How does an antibody grip a helical surface where greasy side chains lie among charged ones? Covering the nonpolar groups releases water, but burying a charge without a partner is costly. The target here is stage III sporulation protein D from Eubacteriales, and the binder is an antibody Fv, numbered sequentially along each chain. All structures and binding effects described here are computed, not measured.

Target: MNDYIEARVKEVAQYIIDTDATVREAAKKFGVGRNTIYLDITERLKEINPLMQAEISLILKSHKSEMHIRGGISTKSKFKGGQSL

Starting binder: VH: QVQLVQSGGGVVQPRRSLRLSCAASGFTLSEFDMHWVRQAPGKGLEWVAVILAYTGKKYYADSVKGRFTVSRDNSKNTLYLQMNSLRAEDTSVYYCARLSVPVDEPRTPSFYLDTWGQGTLVTVSS VL: QPVLTQPPSASGSPGQRVTISCSGSSSDTGGLYINWYQQLPGTAPKLLIYSNNKRASGVPDRFSGSKSGTSASLAISGLQSEDEAVYYCAAVVLGGSIWMVFGGGTKLTVL

A model of the two together, with the target as the first chain:
């Protein structure tokens, strides 16, 4: 991992920790794709600071859980196979 | 060298409060997840609480939620456990411990308590 | 959340090999890394094995760990009187209601 990628990974990680940001919000903030942010804060961050990455993974899970709760209500309403729309 | 030195135990009556201290040396406390683990006399180990390194978020075992608070003072490099509304079943030796990771295998999602304090006895007796 | 089950006791004679088991209660324990802690009488627990099979610093190579599926094992070869202790298996569970799960402990007696 080169030095400028390592610096970006640290900045992205710190931003998410400080602000509880989603991957989408971080992508917008840093002007890069969502896949780049995701790779930065998962695989790349593990090599730099595994404990920090573990906390990031909890933050990401909390956003996914909230998304699943909202999506679950919406999904129940949208299903046609015997379910209401 | 990495060390955790505990203090603040004792005998207290039920429904009273006690604060435990865990002073760290040889490392920066706020760079590690810090745990409290307890052991009732003649019994096994039971996880109590954690404070996370970077977010500072706190999590508790169901048996102590709402009664115990973990905290840290980074200027003193010291971890605390505030124990309120104490019950007889809280009688235990309380350990603070540092969570670590395999530094030479950073992609391995393995976590373990690599350093423990010496333990502090809390006896809740009516 | 997982439960880790250990036999309450084990014994062996000096120089023998003893094995302590640690059984997971659910299929989710198959993906967990198992650690082992040694608690000598009157002392705090000490890390012995991490990541299923890796020895902590200063731990003799007569201590070894293994894991297959939901079962883990601690083996102590060349048993010595100072090995008399309680041994706990444990796992860290990220994002669970309990962050650290301990087995009930196995009291090892050296005969």
């Amino acid at each position: 991992m080169n030095d400028y990628i390592e610096a970006r990974v640290k900045e992205v990680a710190q931003y998410i920790i400080d602000t509880d940001a989603t991957v989408r919000e971080a992508a917008k903030k840093f002007g890069v794709g969502r896949n780049t942010i995701y790779l930065d804060i998962t695989e790349r961050l593990k090599e730099i600071n595994p404990l920090m990455q573990a906390e990031i993974s909890l933050i990401l899970k909390s956003h996914k859980s909230e998304m699943h709760i909202r999506g679950g209500i919406s999904t129940k309403s949208k299903f046609k196979g015997g379910q209401s729309l | 060298q990495v060390q955790l030195v505990q203090s603040g135990g004792g005998v207290v009556q039920p429904r009273r409060s006690l604060r435990l201290s865990c002073a760290a040396s040889g490392f920066t406390l706020s760079e590690f997840d810090m745990h409290w683990v307890r052991q009732a006399p003649g019994k096994g180990l039971e996880w109590v609480a954690v404070i996370l390194a970077y977010t500072g978020k706190k999590y508790y075992a169901d048996s102590v939620k709402g009664r115990f608070t973990v905290s840290r003072d980074n200027s003193k490099n010291t971890l605390y456990l505030q124990m309120n509304s104490l019950r007889a079943e809280d009688t235990s030796v309380y350990y603070c411990a540092r969570l670590s990771v395999p530094v030479d295998e950073p992609r391995t999602p393995s976590f373990y308590l690599d350093t423990w304090g010496q333990g502090t006895l809390v006896t809740v007796s009516s | 959340q997982p439960v880790l089950t250990q036999p309450p006791s084990a014994s062996g004679s000096p120089g023998q090999r003893v094995t302590i088991s640690c059984s997971g209660s659910s299929s989710d324990t198959g993906g967990l890394y198992i650690n082992w802690y040694q608690q000598l009488p009157g002392t705090a627990p000490k890390l012995l094995i991490y990541s299923n099979n890796k020895r902590a610093s200063g731990v003799p190579d007569r201590f070894s760990g293994s894991k297959s599926g939901t079962s883990a094992s601690l083996a102590i070869s060349g048993l010595q009187s100072e090995d008399e202790a309680v041994y706990y298996c444990a796992a860290v569970v990220l994002g669970g209601s309990i962050w650290m799960v301990f087995g009930g402990g196995t009291k090892l007696t050296v005969l």

Binder residues are marked VH or VL, and unmarked residues belong to the target. Each mutant is compared with the parent sequence, the best design up to that point.

## Mutant 1

Could you say whether VH G56P/V101L/P106L improves predicted affinity?

Result: No, predicted affinity drops sharply. In the parent, VH V101 rests on P50 and L51, VH P106 meets E47, and VH G56 grazes E55. The mutant has no reliable pose. Adding one proline and removing another may reshape two loops, but no single edit can be blamed.

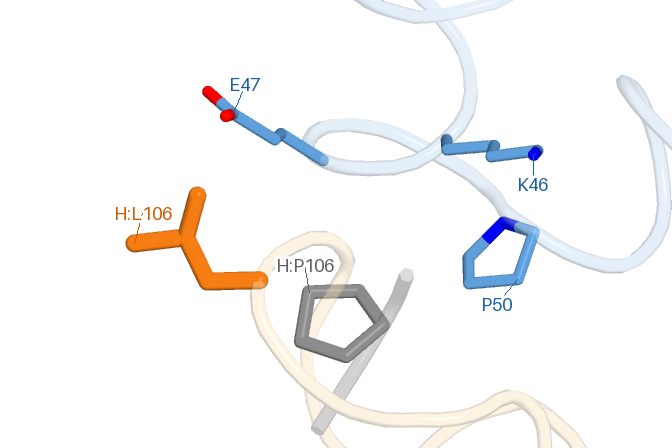
VH P106L is overlaid on the parent's pose near K46, E47 and P50, with the old side chain gray, the new one orange and target residues blue. The close-ups each come from a single predicted structure, whose polar contacts are dashed; only those that persist from model to model count as bonds in the text.

## Mutant 2

Would you expect VH T55M to loosen the binder's hold?

Result: Yes, the modelled hold loosens greatly. VH T55 lies against I17 and E55, hydrogen bonding to E55 through both backbone and side chain. The mutant cannot be placed with confidence. Methionine is longer and has no hydroxyl, so it probably makes a poor partner for that carboxylate.

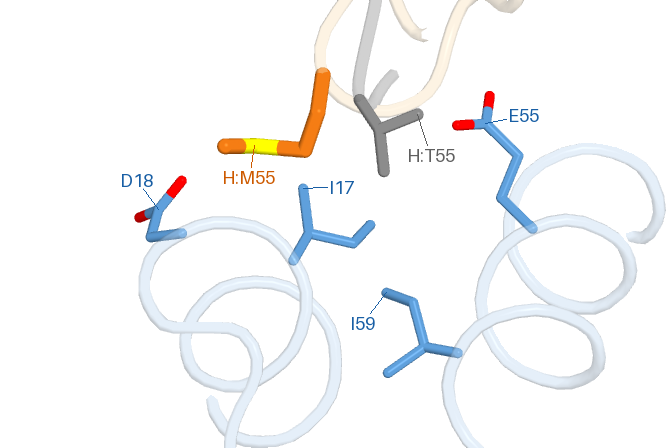
VH T55M is overlaid on the parent's pose beside I17, D18, E55 and I59.

## Mutant 3

If the binder carried VH R107Y, would modelled binding get stronger?

Result: No, it is predicted to weaken severely. VH R107 forms salt bridges with E43 and E47, and no dependable pose emerges without it. Tyrosine likely cannot replace a long, positive side chain at this acidic patch.

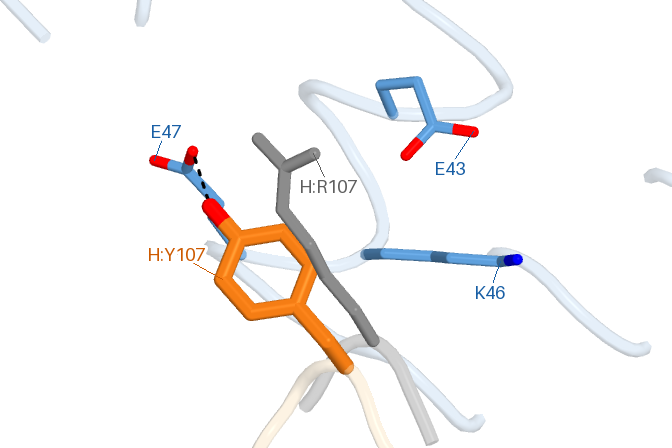
VH R107Y is shown with E43, K46 and E47.

## Mutant 4

Relative to the parent sequence, would VH A53V/L99Y/F111L raise or lower predicted binding?

Result: It is expected to lower it. The backbone of VH A53 hydrogen bonds to E55, VH F111 covers L51 and A54, and VH L99 only brushes L51. The mutant's pose is uncertain, so crowding from the larger residues and loss of the ring are both just possibilities.

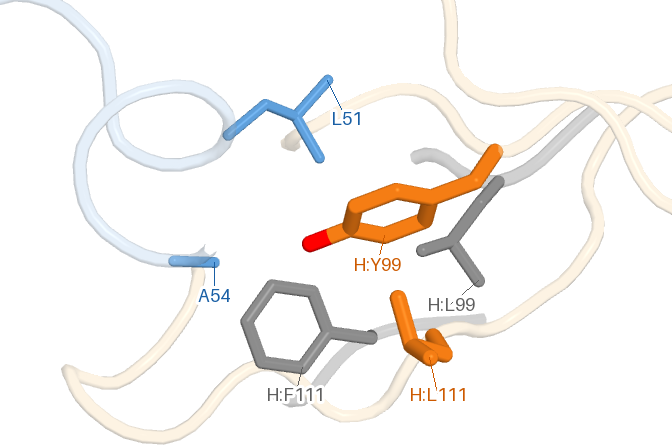
VH F111L and VH L99Y are overlaid on the parent's pose near L51 and A54.

## Mutant 5

Does VH Y54F improve computed binding?

Result: Yes, in the prediction, and this mutant becomes the parent sequence. The pose shifts, and VH F54 gives up tyrosine's hydrogen bond to N49 and its contact with I17. It still lies against N49, L51, M52 and E55 and keeps the backbone bond to E55. Lost contacts do not explain a gain, though this partly greasy niche may prefer a ring with no hydroxyl to strip of water.

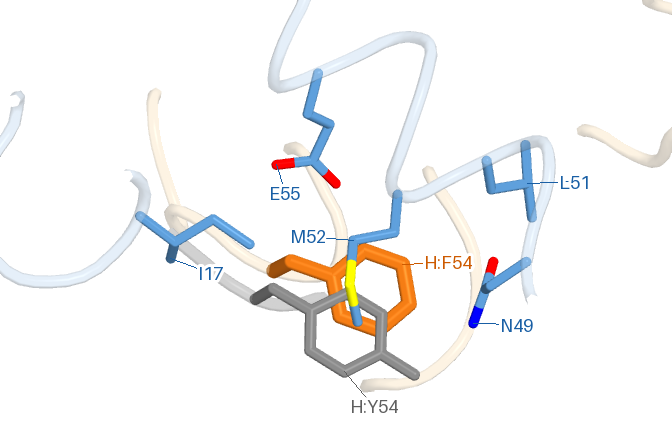
VH Y54F is shown among I17, N49, L51, M52 and E55.

## Mutant 6

In your assessment, does VH D33Y/T108V/P109Y damage modelled binding?

Result: It doesn't; predicted binding improves greatly, and all three edits are carried forward. VH D33 puts a negative charge close to E55, whereas VH Y33 presses against L51 and E55 and hydrogen bonds to the target backbone. VH P109 touches Q83 and S84, while VH Y109 instead meets K46 and A54 and hydrogen bonds to Q53. VH position 108 makes no steady contact either way. Relief of repulsion and new aromatic packing plausibly both contribute.

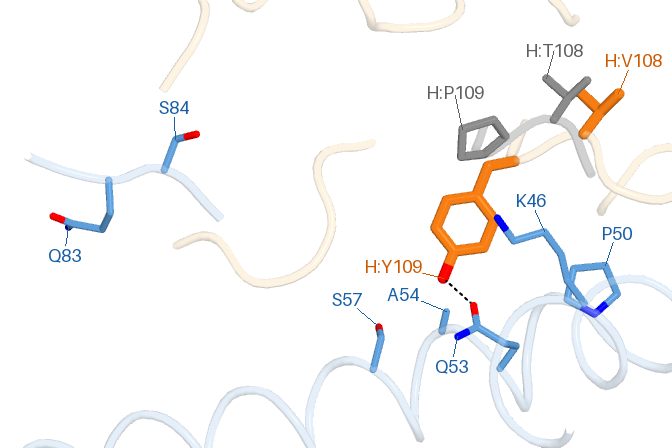
VH P109Y and VH T108V are shown with K46, P50, Q53, A54, Q83 and S84.

## Mutant 7

Can you tell whether VH F54Y/V101D/R107K improves predicted affinity?

Result: No, computed affinity drops. VH Y54 regains I17 and the hydrogen bond to N49, but this reverses a favorable edit. VH D101 loses P50 and brings a charge against nonpolar L51. VH K107 stays positive yet fails to keep the salt bridge to E47, hinting that arginine's reach or shape matters. Any of the three could contribute.

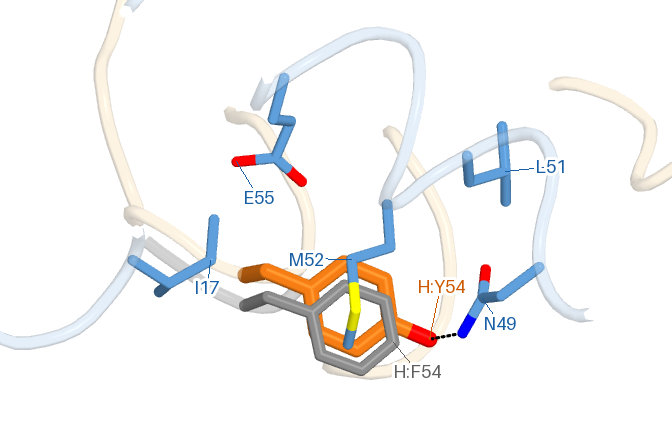
VH F54Y is shown with I17, N49, L51, M52 and E55.

## Mutant 8

Would you expect VH Y33H/L52Y/F111W to loosen the hold?

Result: Yes, it is predicted to loosen a great deal. VH H33 hydrogen bonds to E55 but lacks tyrosine's bonds to the target backbone. VH Y52 extends beyond E55 to L58, and VH W111 spreads from L51 onto P50 and A54. Meanwhile, VH Y109 loses A54 and VL W99 loses L58. The larger rings may displace useful neighbors, so new contacts need not mean a better fit.

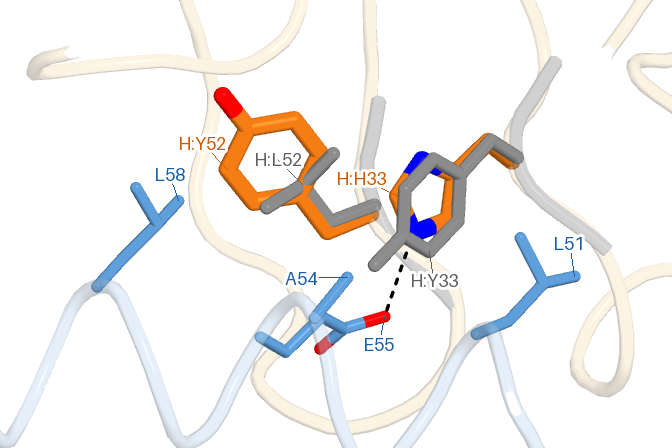
VH Y33H and VH L52Y are shown beside L51, A54, E55 and L58.

## Mutant 9

If the binder carried VH E31L/V101Y, would predicted binding get stronger?

Result: Yes, modelled binding strengthens, and both edits join the parent sequence. VH position 31 only skims L51 before and after. VH Y101 covers P50 and L51 as valine does, while VH P106 gains contact with E47 and VH Y109 with P50. The broader ring may seat CDR-H3 better, although removing the negative charge at VH position 31 could also help.

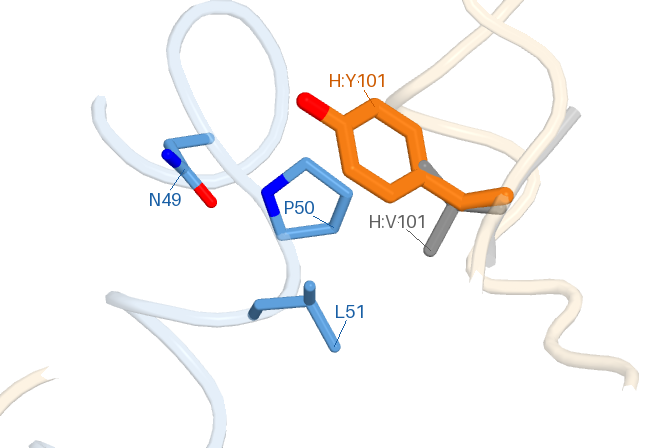
VH V101Y is shown against N49, P50 and L51.

## Mutant 10

Compared with the parent sequence, would VH Y101V/Y109K raise or lower computed binding?

Result: It is predicted to lower it, and by a wide margin. The two tyrosines together cover K46, P50, L51, Q53 and A54, and neither replacement holds a steady contact. VH P106 and VH R107 also lose their packing on E47, suggesting that CDR-H3 depends on one or both rings to stay against the target.

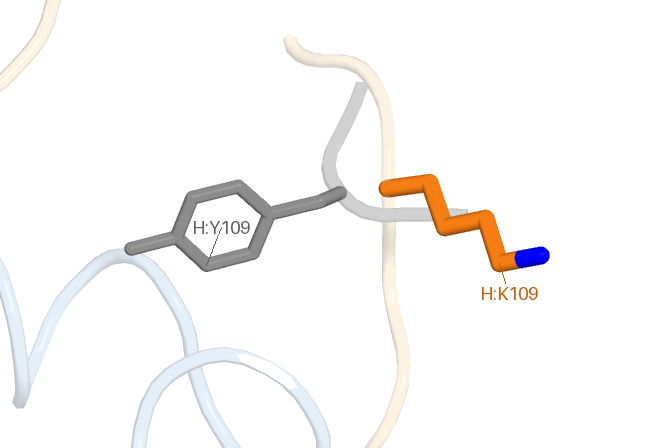
VH Y109K is shown with the parent laid onto the new pose and no target residue near enough to draw.

## Mutant 11

Does VH F32D/F54M improve modelled binding?

Result: No, it makes predicted binding worse. VH M54 picks up I17 and retains M52 and E55, but loses N49 and L51. A flexible chain may fill this niche less well than a flat ring. VH position 32 remains at the fringe of L51, though its new charge could share the blame.

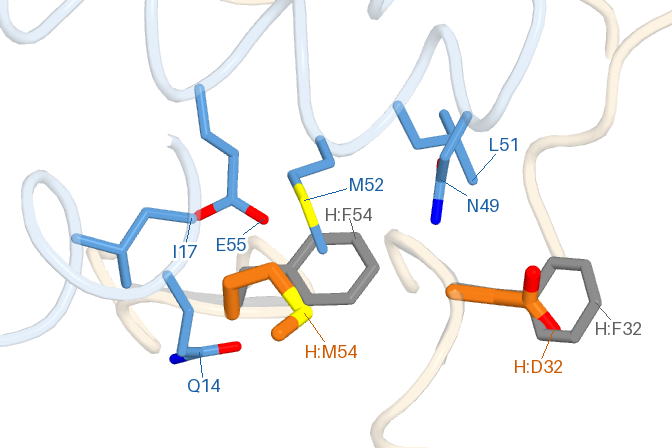
VH F54M and VH F32D are shown with I17, N49, L51, M52 and E55.

## Mutant 12

In your judgment, does VH Y33T/T55G/Y101H damage predicted binding?

Result: It does; computed binding suffers badly. VH T33 scarcely reaches E55 and lacks tyrosine's bonds to the target backbone. VH G55 keeps its backbone bond to E55 but loses the side-chain bond and the packing on I17 and E55. VH H101 still covers P50 and L51, so the thinner grip around E55 is the likelier cause.

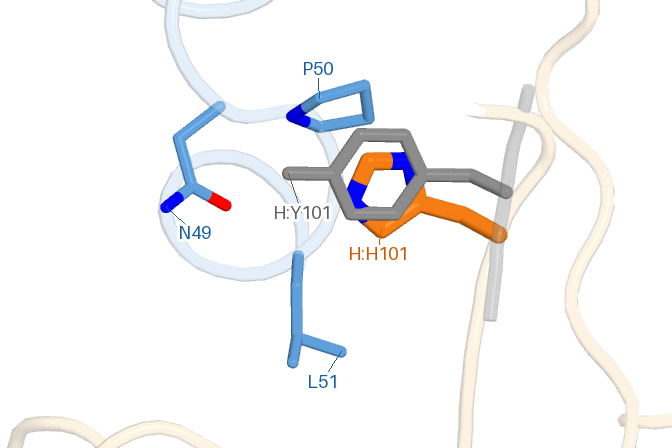
VH Y101H is shown beside N49, P50 and L51.

## Mutant 13

Could you tell me whether VH Y109F improves computed affinity?

Result: No, predicted affinity is about steady, and the parent keeps its tyrosine. The pose shifts and the hydrogen bond to Q53 disappears, but VH F109 still lies against K46, P50, Q53 and A54. The ring appears to matter more than its hydroxyl.

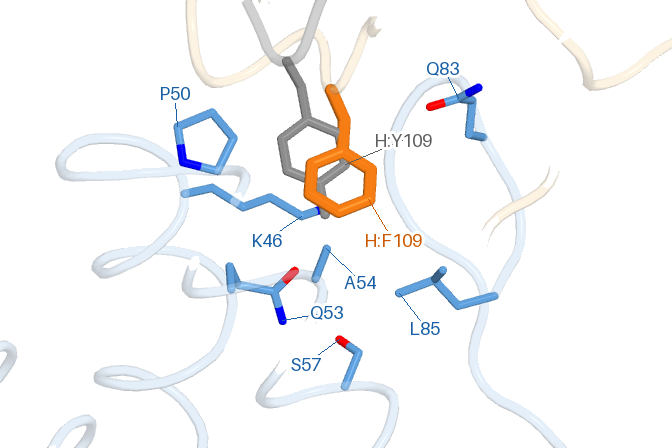
VH Y109F is shown with K46, P50, Q53 and A54.

## Mutant 14

Would you expect VH L52A to loosen the hold?

Result: Yes, the modelled hold loosens. VH L52 leans on E55, which alanine hardly reaches. VH Y33 also loses its packing on E55, VH A53 its backbone bond to E55, and VH F54 its contact with N49. Leucine probably braces its neighbors as well as touching the target.

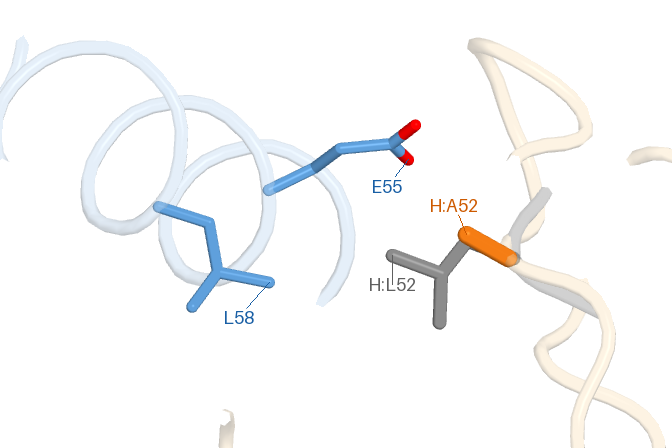
VH L52A is shown near E55 and L58.

## Mutant 15

If the binder carried VH Y33D/Y101V/P106S, would computed binding get stronger?

Result: No, it is expected to weaken drastically, and no trustworthy pose is found. The edits remove two rings that cover L51 and the proline that rests on E47 and P50. Aspartate may also revive the repulsion with E55, but the effects cannot be separated.

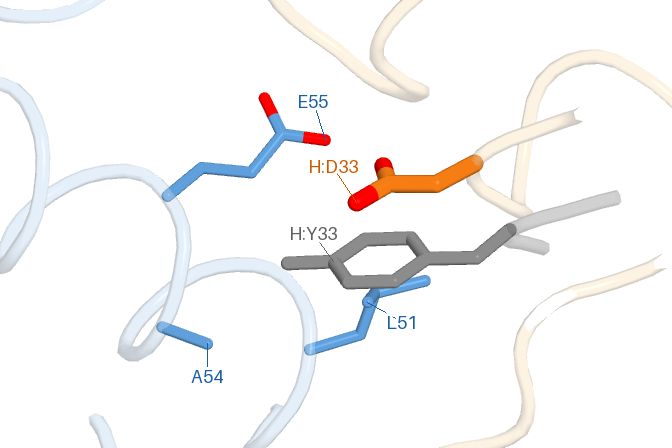
VH Y33D is shown with L51, A54 and E55.

## Mutant 16

Relative to the parent sequence, would VH Y101R raise or lower modelled binding?

Result: Lower it steeply, according to the prediction. Where tyrosine covers P50 and L51, VH R101 only brushes L51. The pose shifts, VH P106 leaves E47 and P50, and new contacts with L58 and I59 fail to compensate. This lone edit suggests that the nonpolar patch rejects a charged partner, consistent with the earlier VH V101D mutant.

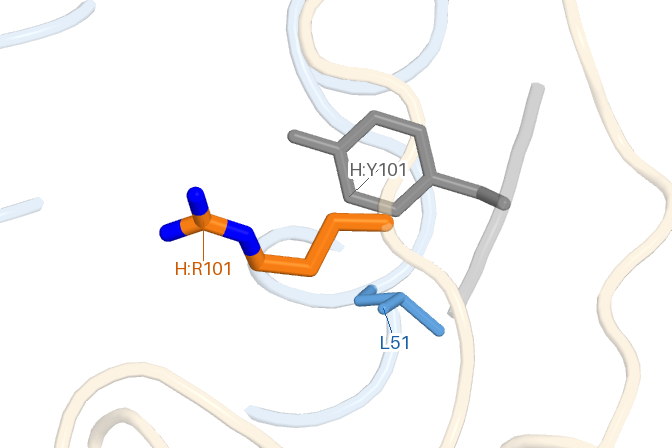
VH Y101R is shown near L51, with the parent laid onto the new pose.

## Mutant 17

Does VH Y101V/Y109R improve computed binding?

Result: No, predicted binding is far worse. VH V101 has no steady contact, and VH R109 merely grazes E47 in place of tyrosine's broad contact from K46 to A54. Like lysine, arginine seems a poor substitute for the ring, although both are tested only alongside VH Y101V.

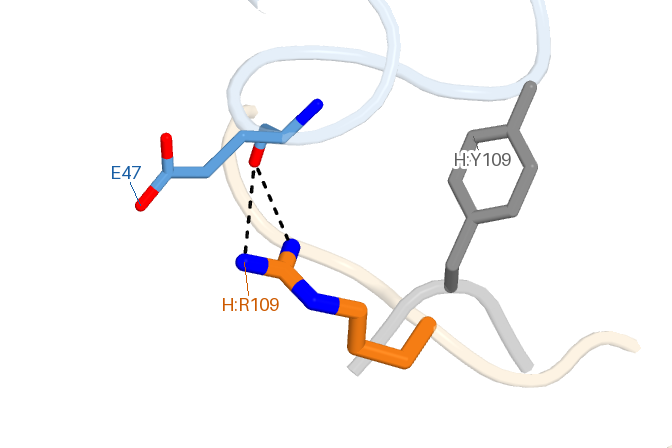
VH Y109R is shown near E47, with the parent laid onto the new pose.

## What the target wants

The best design is mutant 9, which carries VH E31L/D33Y/Y54F/V101Y/T108V/P109Y. It has a confidently modelled interface and is predicted to bind far better than the starting binder.

Final binder: VH: QVQLVQSGGGVVQPRRSLRLSCAASGFTLSLFYMHWVRQAPGKGLEWVAVILAFTGKKYYADSVKGRFTVSRDNSKNTLYLQMNSLRAEDTSVYYCARLSYPVDEPRVYSFYLDTWGQGTLVTVSS VL: QPVLTQPPSASGSPGQRVTISCSGSSSDTGGLYINWYQQLPGTAPKLLIYSNNKRASGVPDRFSGSKSGTSASLAISGLQSEDEAVYYCAAVVLGGSIWMVFGGGTKLTVL

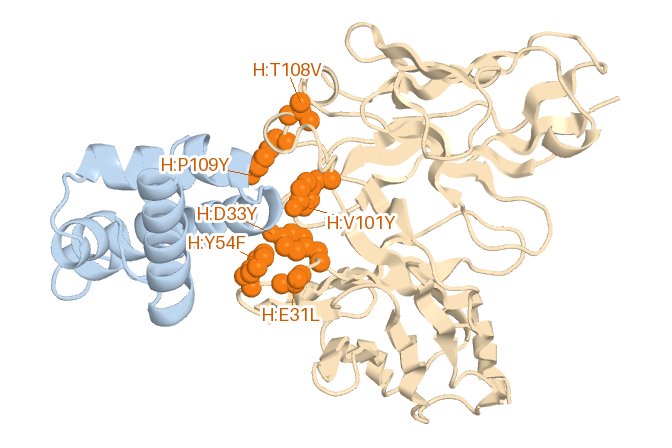
The final complex shows the target in pale blue and the binder in pale orange, with side chains that differ from the start as orange spheres.

The predictions favor aromatic cover over the target's P50, L51, M52 and A54. That means phenylalanine at VH 54, tyrosine at VH 101, and either of the two at VH 109, with VH F111 alongside and VL W99 on L58.

Around E55, they favor a neutral surround that offers hydrogen bonds: the ring and hydroxyl of VH Y33, the support of VH L52, the hydroxyl of VH T55, and the backbone of VH 53 to 55. At E47, they favor the salt bridge from VH R107, next to VH P106.

They disfavor charge against P50 and L51, an acid beside E55, and trimming the side chains that surround E55. Extra bulk or an extra hydrogen bond is no guarantee of better predicted binding. The preferences at VH 52, 54, 55, 101, 107 and 109 have some support from single edits, while the rest are inferred from combined edits and modelled contacts.